# Replacements in a minibinder against NinG

The target is recombination protein NinG from Pseudomonadota, possibly just one domain of it.

Target sequence: MRKERLKSRTDHLREAQAVINRYVRLRDDHLGCVSCDKPATWGGQWHCSHFRSVGAAPQLRFNLWNMNKSCSACNNHLSGNLMAYRPRLIEKIGQAKVDRLESDNSVARHDIPYLKRLKAVFSKKIRRLEARRKCSAA

Starting binder sequence: MEFDFEEFFEMANSGNIQEEEIEVDEEFEELIQEAQAAGDKEEEDYLLQLYLEVDDELDALERKQ

Backbone model:
């Protein structure tokens, strides 16, 4: 409790982002890279990549349409490999959702109570998803 | 679109809890993403809190079975 009260908003942002990034990699475990042809069986480190970057669209930093599994090379590119990302994302989630991401001009409002709820929700989603897959393994 | 808790828990209590857990995860995720894309922070916060409450109730039902 005392440790949580002393954390800054930036600390809470980082913690929430780490949990949600973990969830995205787990959600997309059956897929390869969103922005190139690396398959799910590629042995390198998987990351979570934002379609619209946190800098350009901070209001979308936790939006799951905007967050997808990517390989390290695509995740580290300056443009986030956007030219390949966009058509692949349309194929994955549909034109309408991508249009909504691109037209979003809302203001980010990420206070500490919100970030704590976000972290708690996605921590539970991770636990449930891992439990389901463990039970489904032959 | 608003999630109907009374209907959901009636279905979960009378049916397969695992199937309702999947429905909760999928429906809340879509609703949260819609609220985020609309910039509706109040709705997003409401949905996040609601998910936690629904999850707690489902855990309680699982312990009864």
């Amino acid at each position: 409790m005392r440790k949580e009260r002393l954390k800054s908003r930036t600390d809470h942002l980082r913690e929430a982002q780490a949990v949600i990034n973990r969830y995205v990699r787990l959600r997309d475990d059956h897929l390869g890279c969103v922005s190139c042809d690396k398959p799910a069986t590629w042995g390198g480190q998987w990351h979570c990549s934002h379609f619209r970057s946190v800098g350009a669209a901070p209001q979308l930093r936790f939006n799951l349409w905007n967050m997808n599994k990517s390989c390290s090379a695509c995740n580290n590119h300056l443009s986030g490999n956007l030219m390949a990302y966009r058509p692949r994302l349309i194929e994955k989630i549909g034109q309408a959702k991508v249009d909504r991401l691109e037209s979003d001009n809302s203001v980010a409002r990420h206070d500490i109570p919100y970030l704590k709820r976000l972290k708690a929700v996605f921590s539970k989603k991770i636990r449930r998803l891992e439990a389901r897959r463990k039970c489904s393994a032959a | 679109m608003e999630f109907d808790f009374e209907e959901f828990f009636e279905m979960a209590n009378s049916g397969n809890i695992q199937e309702e857990e999947i429905e909760v995860d999928e429906e809340f995720e879509e609703l949260i993403q819609e609220a985020q894309a609309a910039g509706d922070k109040e709705e997003e916060d409401y949905l996040l809190q609601l998910y936690l409450e629904v999850d707690d109730e489902l855990d309680a039902l699982e312990r009864k079975q």

All structures and binding effects described here are predicted by computation, not measured in a laboratory.

## L to W at position 52, L to F at position 58

Are these binder replacements expected to enhance or reduce affinity? They are expected to reduce it, so the starting design remains the current lead.

In binder helix 3, L52 rests against target A120, V121 and K124, while L58 grazes target R128. The candidate has no reliable placement on the target. Tryptophan may be too bulky here, but its effect cannot be separated from phenylalanine's.

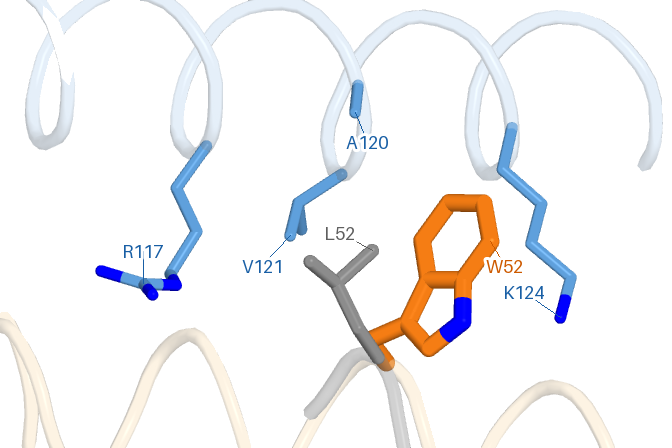
L to W at position 52 near target A120, V121 and K124, with the old side chain gray, the new one orange and target residues blue. Dashes in these pictures mark polar contacts in a single prediction; the text follows the consensus of the predictions, so the two can differ.

## E to A at position 30, L to V at position 48, Y to T at position 51

What do these replacements do to predicted affinity? They lower it.

Binder E30 forms a salt bridge with target K97, while L48 and Y51 together cover target Y114, R117, L118, V121 and K125. No dependable complex emerges. The smaller side chains plausibly sacrifice both charge pairing and nonpolar coverage.

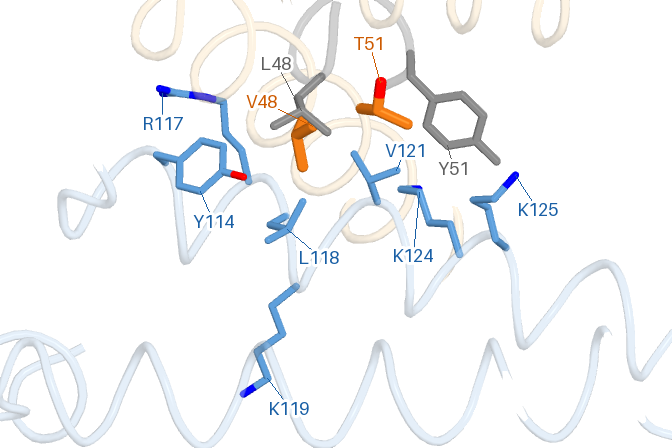
L to V at position 48 and Y to T at position 51, overlaid on the earlier pose near target Y114, L118 and V121.

## Q to R at position 33, E to Q at position 44

Does this candidate lose affinity? Yes, a loss is predicted.

Binder Q33 lies against target L64 and hydrogen-bonds to W65; binder E44 hydrogen-bonds to target Y114. The new contacts are uncertain. Both replacements make the binder less negative, which may suit this arginine- and lysine-rich surface poorly.

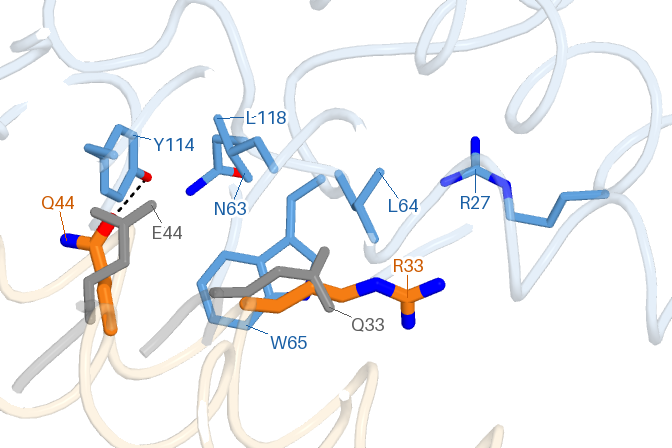
Q to R at position 33 and E to Q at position 44, with target L64, W65 and Y114.

## E to F at position 34, L to D at position 58

Does this pair leave binding intact? Yes, and predicted binding improves, making this candidate the current lead.

In helix 2, position 34 trades a salt bridge with target R100 for packing against W65 and R100, whose flat groups can suit an aromatic ring. Binder D58 makes no lasting contact. Elsewhere, binder D25 takes over from E21 in pairing with target R128. The new ring may explain the gain, though neither replacement is tested alone.

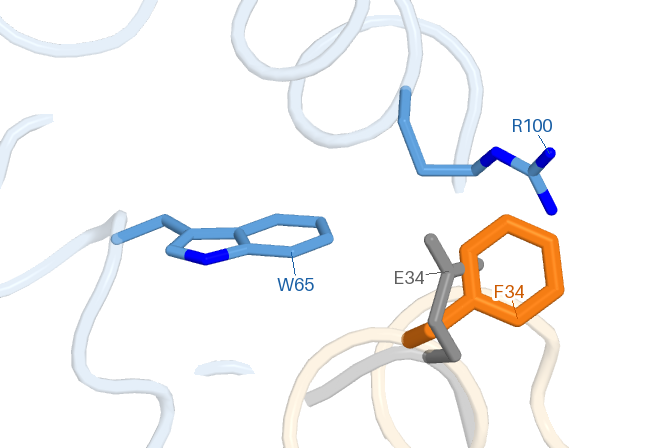
E to F at position 34, beside target W65 and R100.

## F to M at position 34, K to M at position 41, D to Q at position 45

Is this set expected to enhance or reduce affinity? It is expected to reduce it sharply.

Besides removing the F34 ring, it alters binder K41, which leans on target R109, and neutralizes binder D45, the salt-bridge partner of target R117. The candidate cannot be placed reliably, and any of these changes could contribute.

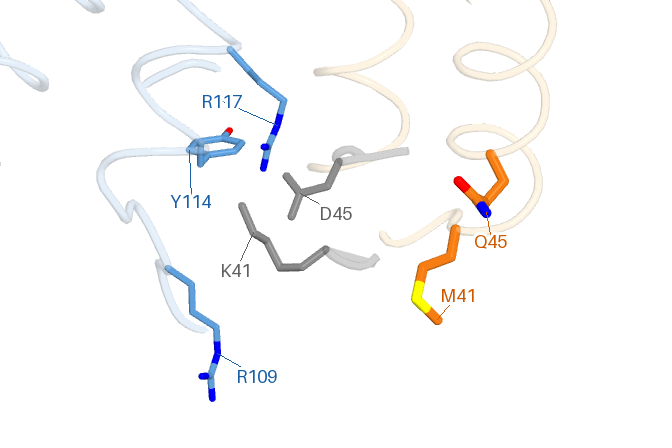
K to M at position 41 and D to Q at position 45, overlaid on the earlier pose near target R109, Y114 and R117.

## F to L at position 8, E to Y at position 29, L to M at position 48

What happens to modelled affinity with these replacements? It falls steeply.

Binder F8, in helix 1, has no stable target contact. Binder E29 hydrogen-bonds to target Y23 and pairs with K125, while binder L48 meets target Y114, L118 and V121. The new arrangement is unresolved, but tyrosine cannot keep a salt bridge, and flexible methionine may fit less snugly.

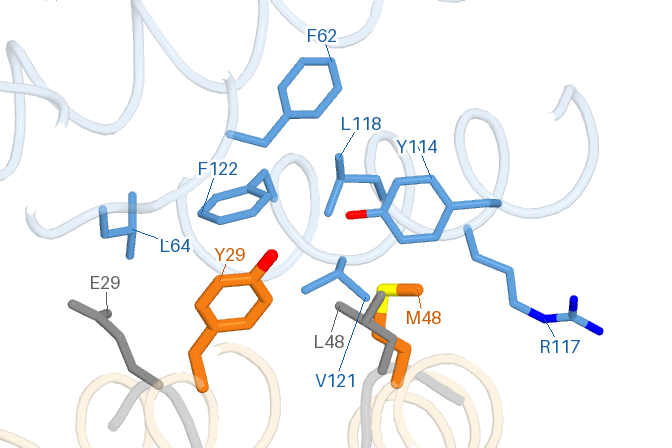
E to Y at position 29 and L to M at position 48, with target L64, Y114, L118 and V121.

## E to N at position 30, L to N at position 48, D to E at position 55

Does this candidate lose affinity? Yes, the predicted loss is large.

Binder E30 gives up the charge that pairs with target K97, and position 55 lengthens near target K124 and R128. No trustworthy pose results. Polar asparagine seems ill-suited to the hydrophobic patch under binder L48, although its effect is not isolated.

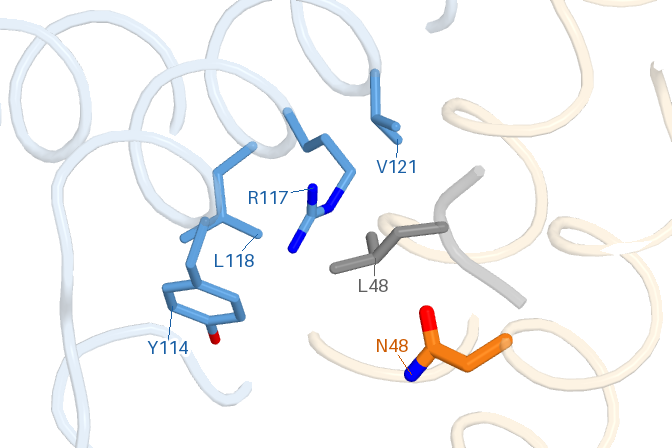
L to N at position 48, overlaid on the earlier pose near target Y114, R117, L118 and V121.

## E to V at position 20, D to N at position 55

Does binding survive these replacements? Yes, and it is predicted to strengthen, so both enter the current lead.

Position 20 has no lasting target contact before or after. Binder D55 only brushes target K124 and R128, whereas N55 settles against K124 and hydrogen-bonds to R128. This suggests that a well-placed neutral amide can outdo a loosely engaged acid, though valine may help indirectly.

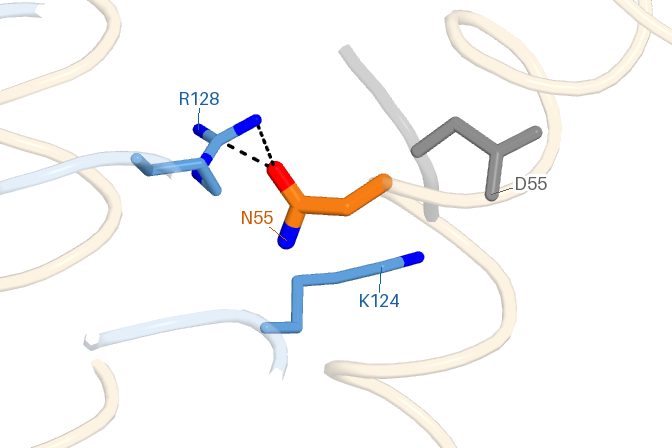
D to N at position 55, with target K124 and R128.

## E to D at position 30, E to D at position 44, N to D at position 55

Are these aspartates expected to enhance or reduce affinity? They are expected to reduce it greatly.

The bound geometry is uncertain. Shorter acids at binder positions 30 and 44 may fail to reach target K97 and Y114, and position 55 loses the amide that engages target R128.

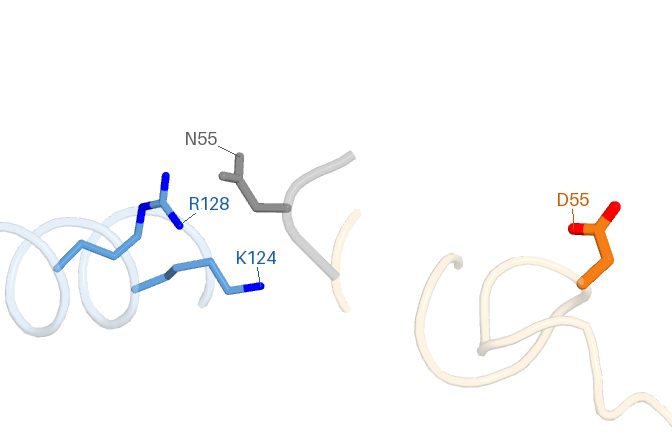
N to D at position 55, overlaid on the earlier pose near target K124 and R128.

## I to V at position 22, D to E at position 25

What does this pair do to computed affinity? It lowers it substantially.

Binder V22 touches target R132 as isoleucine does. The longer acid at position 25 keeps target R128 but switches its other salt bridge from R132 to K125, and binder L48 loses contact with target R117. These modest shifts do not readily explain so large a drop.

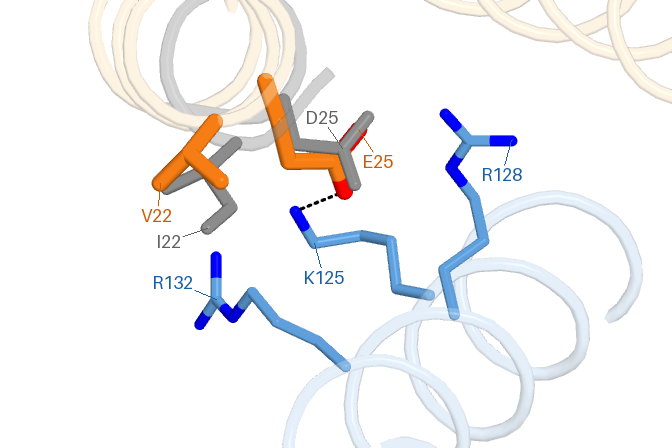
I to V at position 22 and D to E at position 25, with target K125, R128 and R132.

## E to D at position 30, L to A at position 52

Does this candidate give up affinity? Yes, a great deal, according to the prediction.

No convincing complex forms in the model. Alanine probably cannot cover target A120 and V121 as binder L52 does, and shortening binder E30 may again disturb its pairing with target K97.

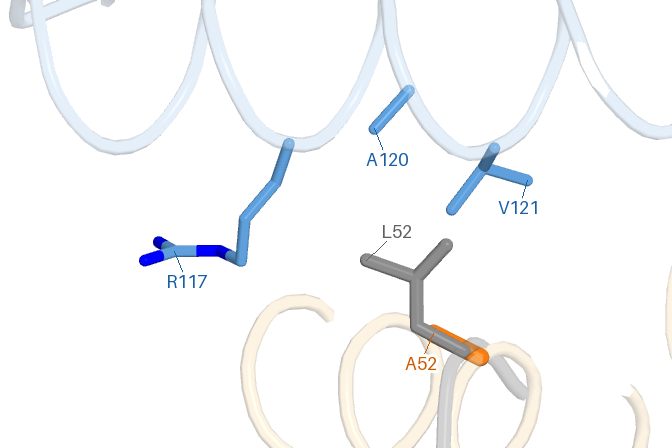
L to A at position 52, with target R117, A120 and V121.

## E to M at position 44, D to Y at position 45, N to F at position 55

Do these replacements leave binding intact? No, they impair predicted binding.

Binder M44 still touches target Y114 but loses the hydrogen bond. Y45 trades a salt bridge with target R117 for a backbone hydrogen bond, and also contacts target D111 and Y114. F55 lies against target R128 instead of hydrogen-bonding to it. The added contacts apparently fail to repay the lost polar ones.

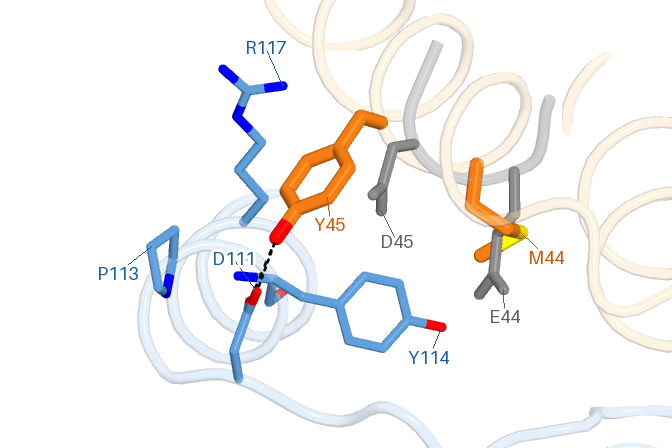
E to M at position 44 and D to Y at position 45, with target D111, Y114 and R117.

## E to Q at position 21, Q to W at position 49

Is this pair expected to enhance or reduce affinity? A reduction is expected.

Binder Q21 stays against target R128 but lacks glutamate's salt bridge. W49, like the glutamine before it, only skims target R117. The missing charge is the likelier cause.

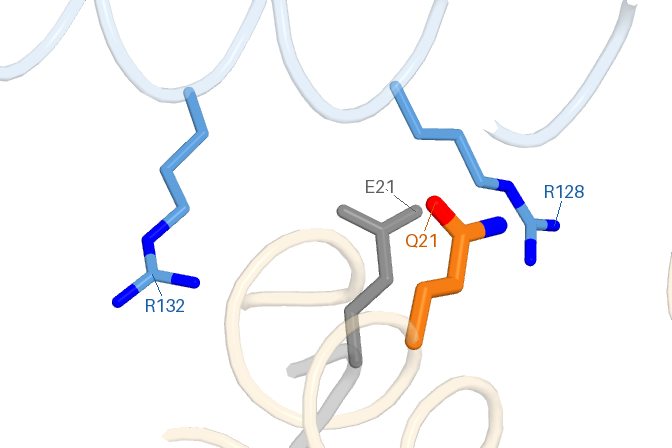
E to Q at position 21, with target R128 and R132.

## D to N at position 25, Q to P at position 33

What do these replacements do to predicted affinity? They lower it drastically.

Binder D25 forms salt bridges with target R128 and R132, whereas N25 hardly reaches the target. P33 retains contact with target N63 and W65 but loses L64. Lost charge pairing may be responsible, and proline can also strain a helix.

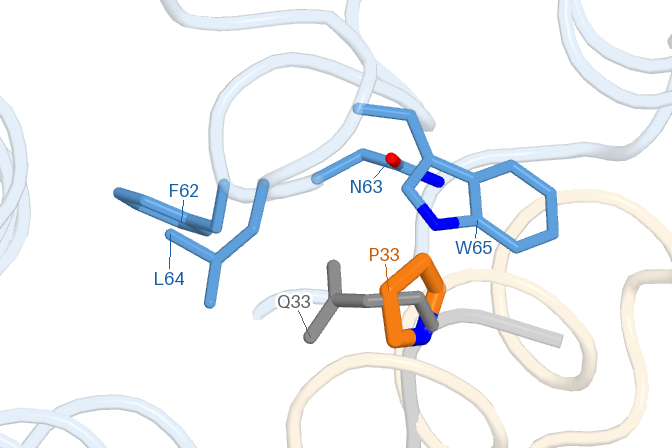
Q to P at position 33, with target N63, L64 and W65.

## Q to P at position 33, A to Q at position 38, D to L at position 58

Does this candidate lose affinity? No, it gains predicted affinity and becomes the current lead.

Binder P33 merely grazes target N63, and Q38 loses alanine's faint contact with target R100. Restored L58, unlike aspartate, rests against target R128. That packing may help, but an earlier gain accompanies this leucine's removal, so the contacts give no full explanation. Proline at position 33 is evidently tolerable here.

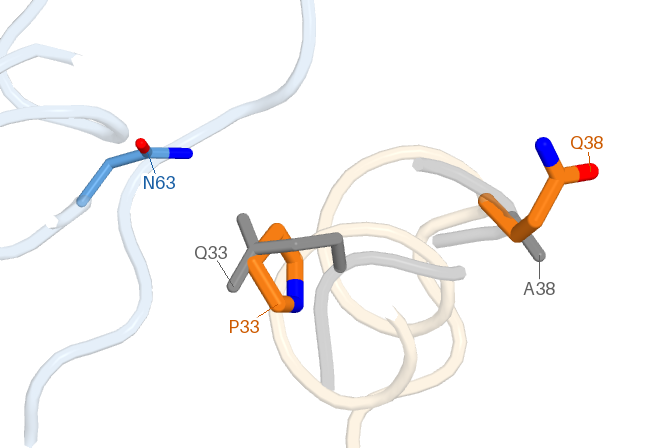
Q to P at position 33 and A to Q at position 38, with target N63 and the old binder overlaid on the new pose.

## I to G at position 17, E to M at position 62

Does this pair leave binding intact? No, modelled binding weakens.

Binder I17 lightly touches target R132, and E62 forms a salt bridge with it. Neither new residue holds a target contact. The lost charge pair probably matters, and glycine may loosen helix 2.

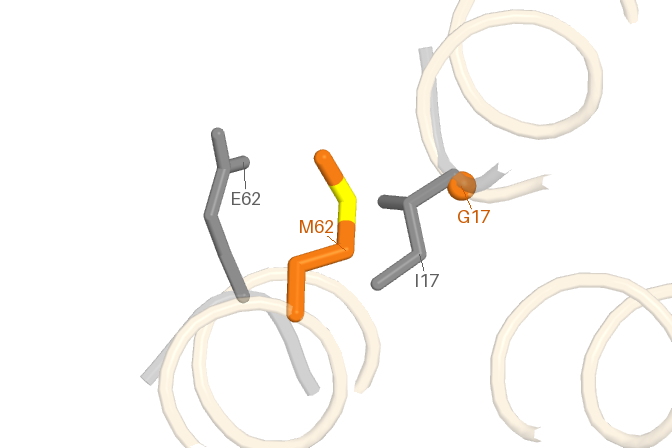
I to G at position 17 and E to M at position 62, with the old binder overlaid on the new pose and no target residue close enough to draw.

## The resulting design

The best design overall is predicted to bind far better than the start, with a confidently modelled interface. It carries V20, P33, F34, Q38 and N55, with position 58 back to leucine.

Final binder sequence: MEFDFEEFFEMANSGNIQEVEIEVDEEFEELIPFAQAQGDKEEEDYLLQLYLEVNDELDALERKQ

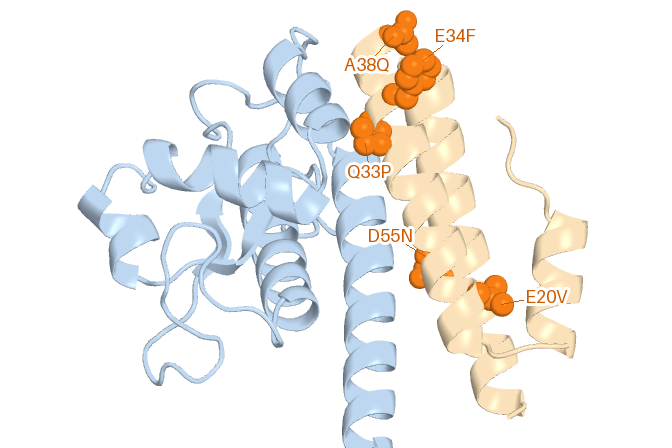
The whole final complex, with the target pale blue, the binder pale orange and side chains that differ from the start as orange spheres.

## What NinG wants from a binder

The predictions favor a hydrophobic stripe on binder helix 3: L48, Y51 and L52 against target Y114, L118, A120 and V121. Around it they favor acids, with binder E21, D25, D56, D59 and E62 facing target K124, K125, R128 and R132, and binder E30 ending up paired with target R100.

They also favor hydrogen bonds from binder E44 to target Y114 and from N55 to target R128, while binder K41 pairs with target D111. Binder F34 accompanies a gain, although its packing does not persist in the final model.

The predictions disfavor replacing the leucines at positions 48 and 52, neutralizing salt-bridging acids, and changing acid length at positions 25, 30 and 44. Because every candidate combines replacements, each of these preferences remains an inference.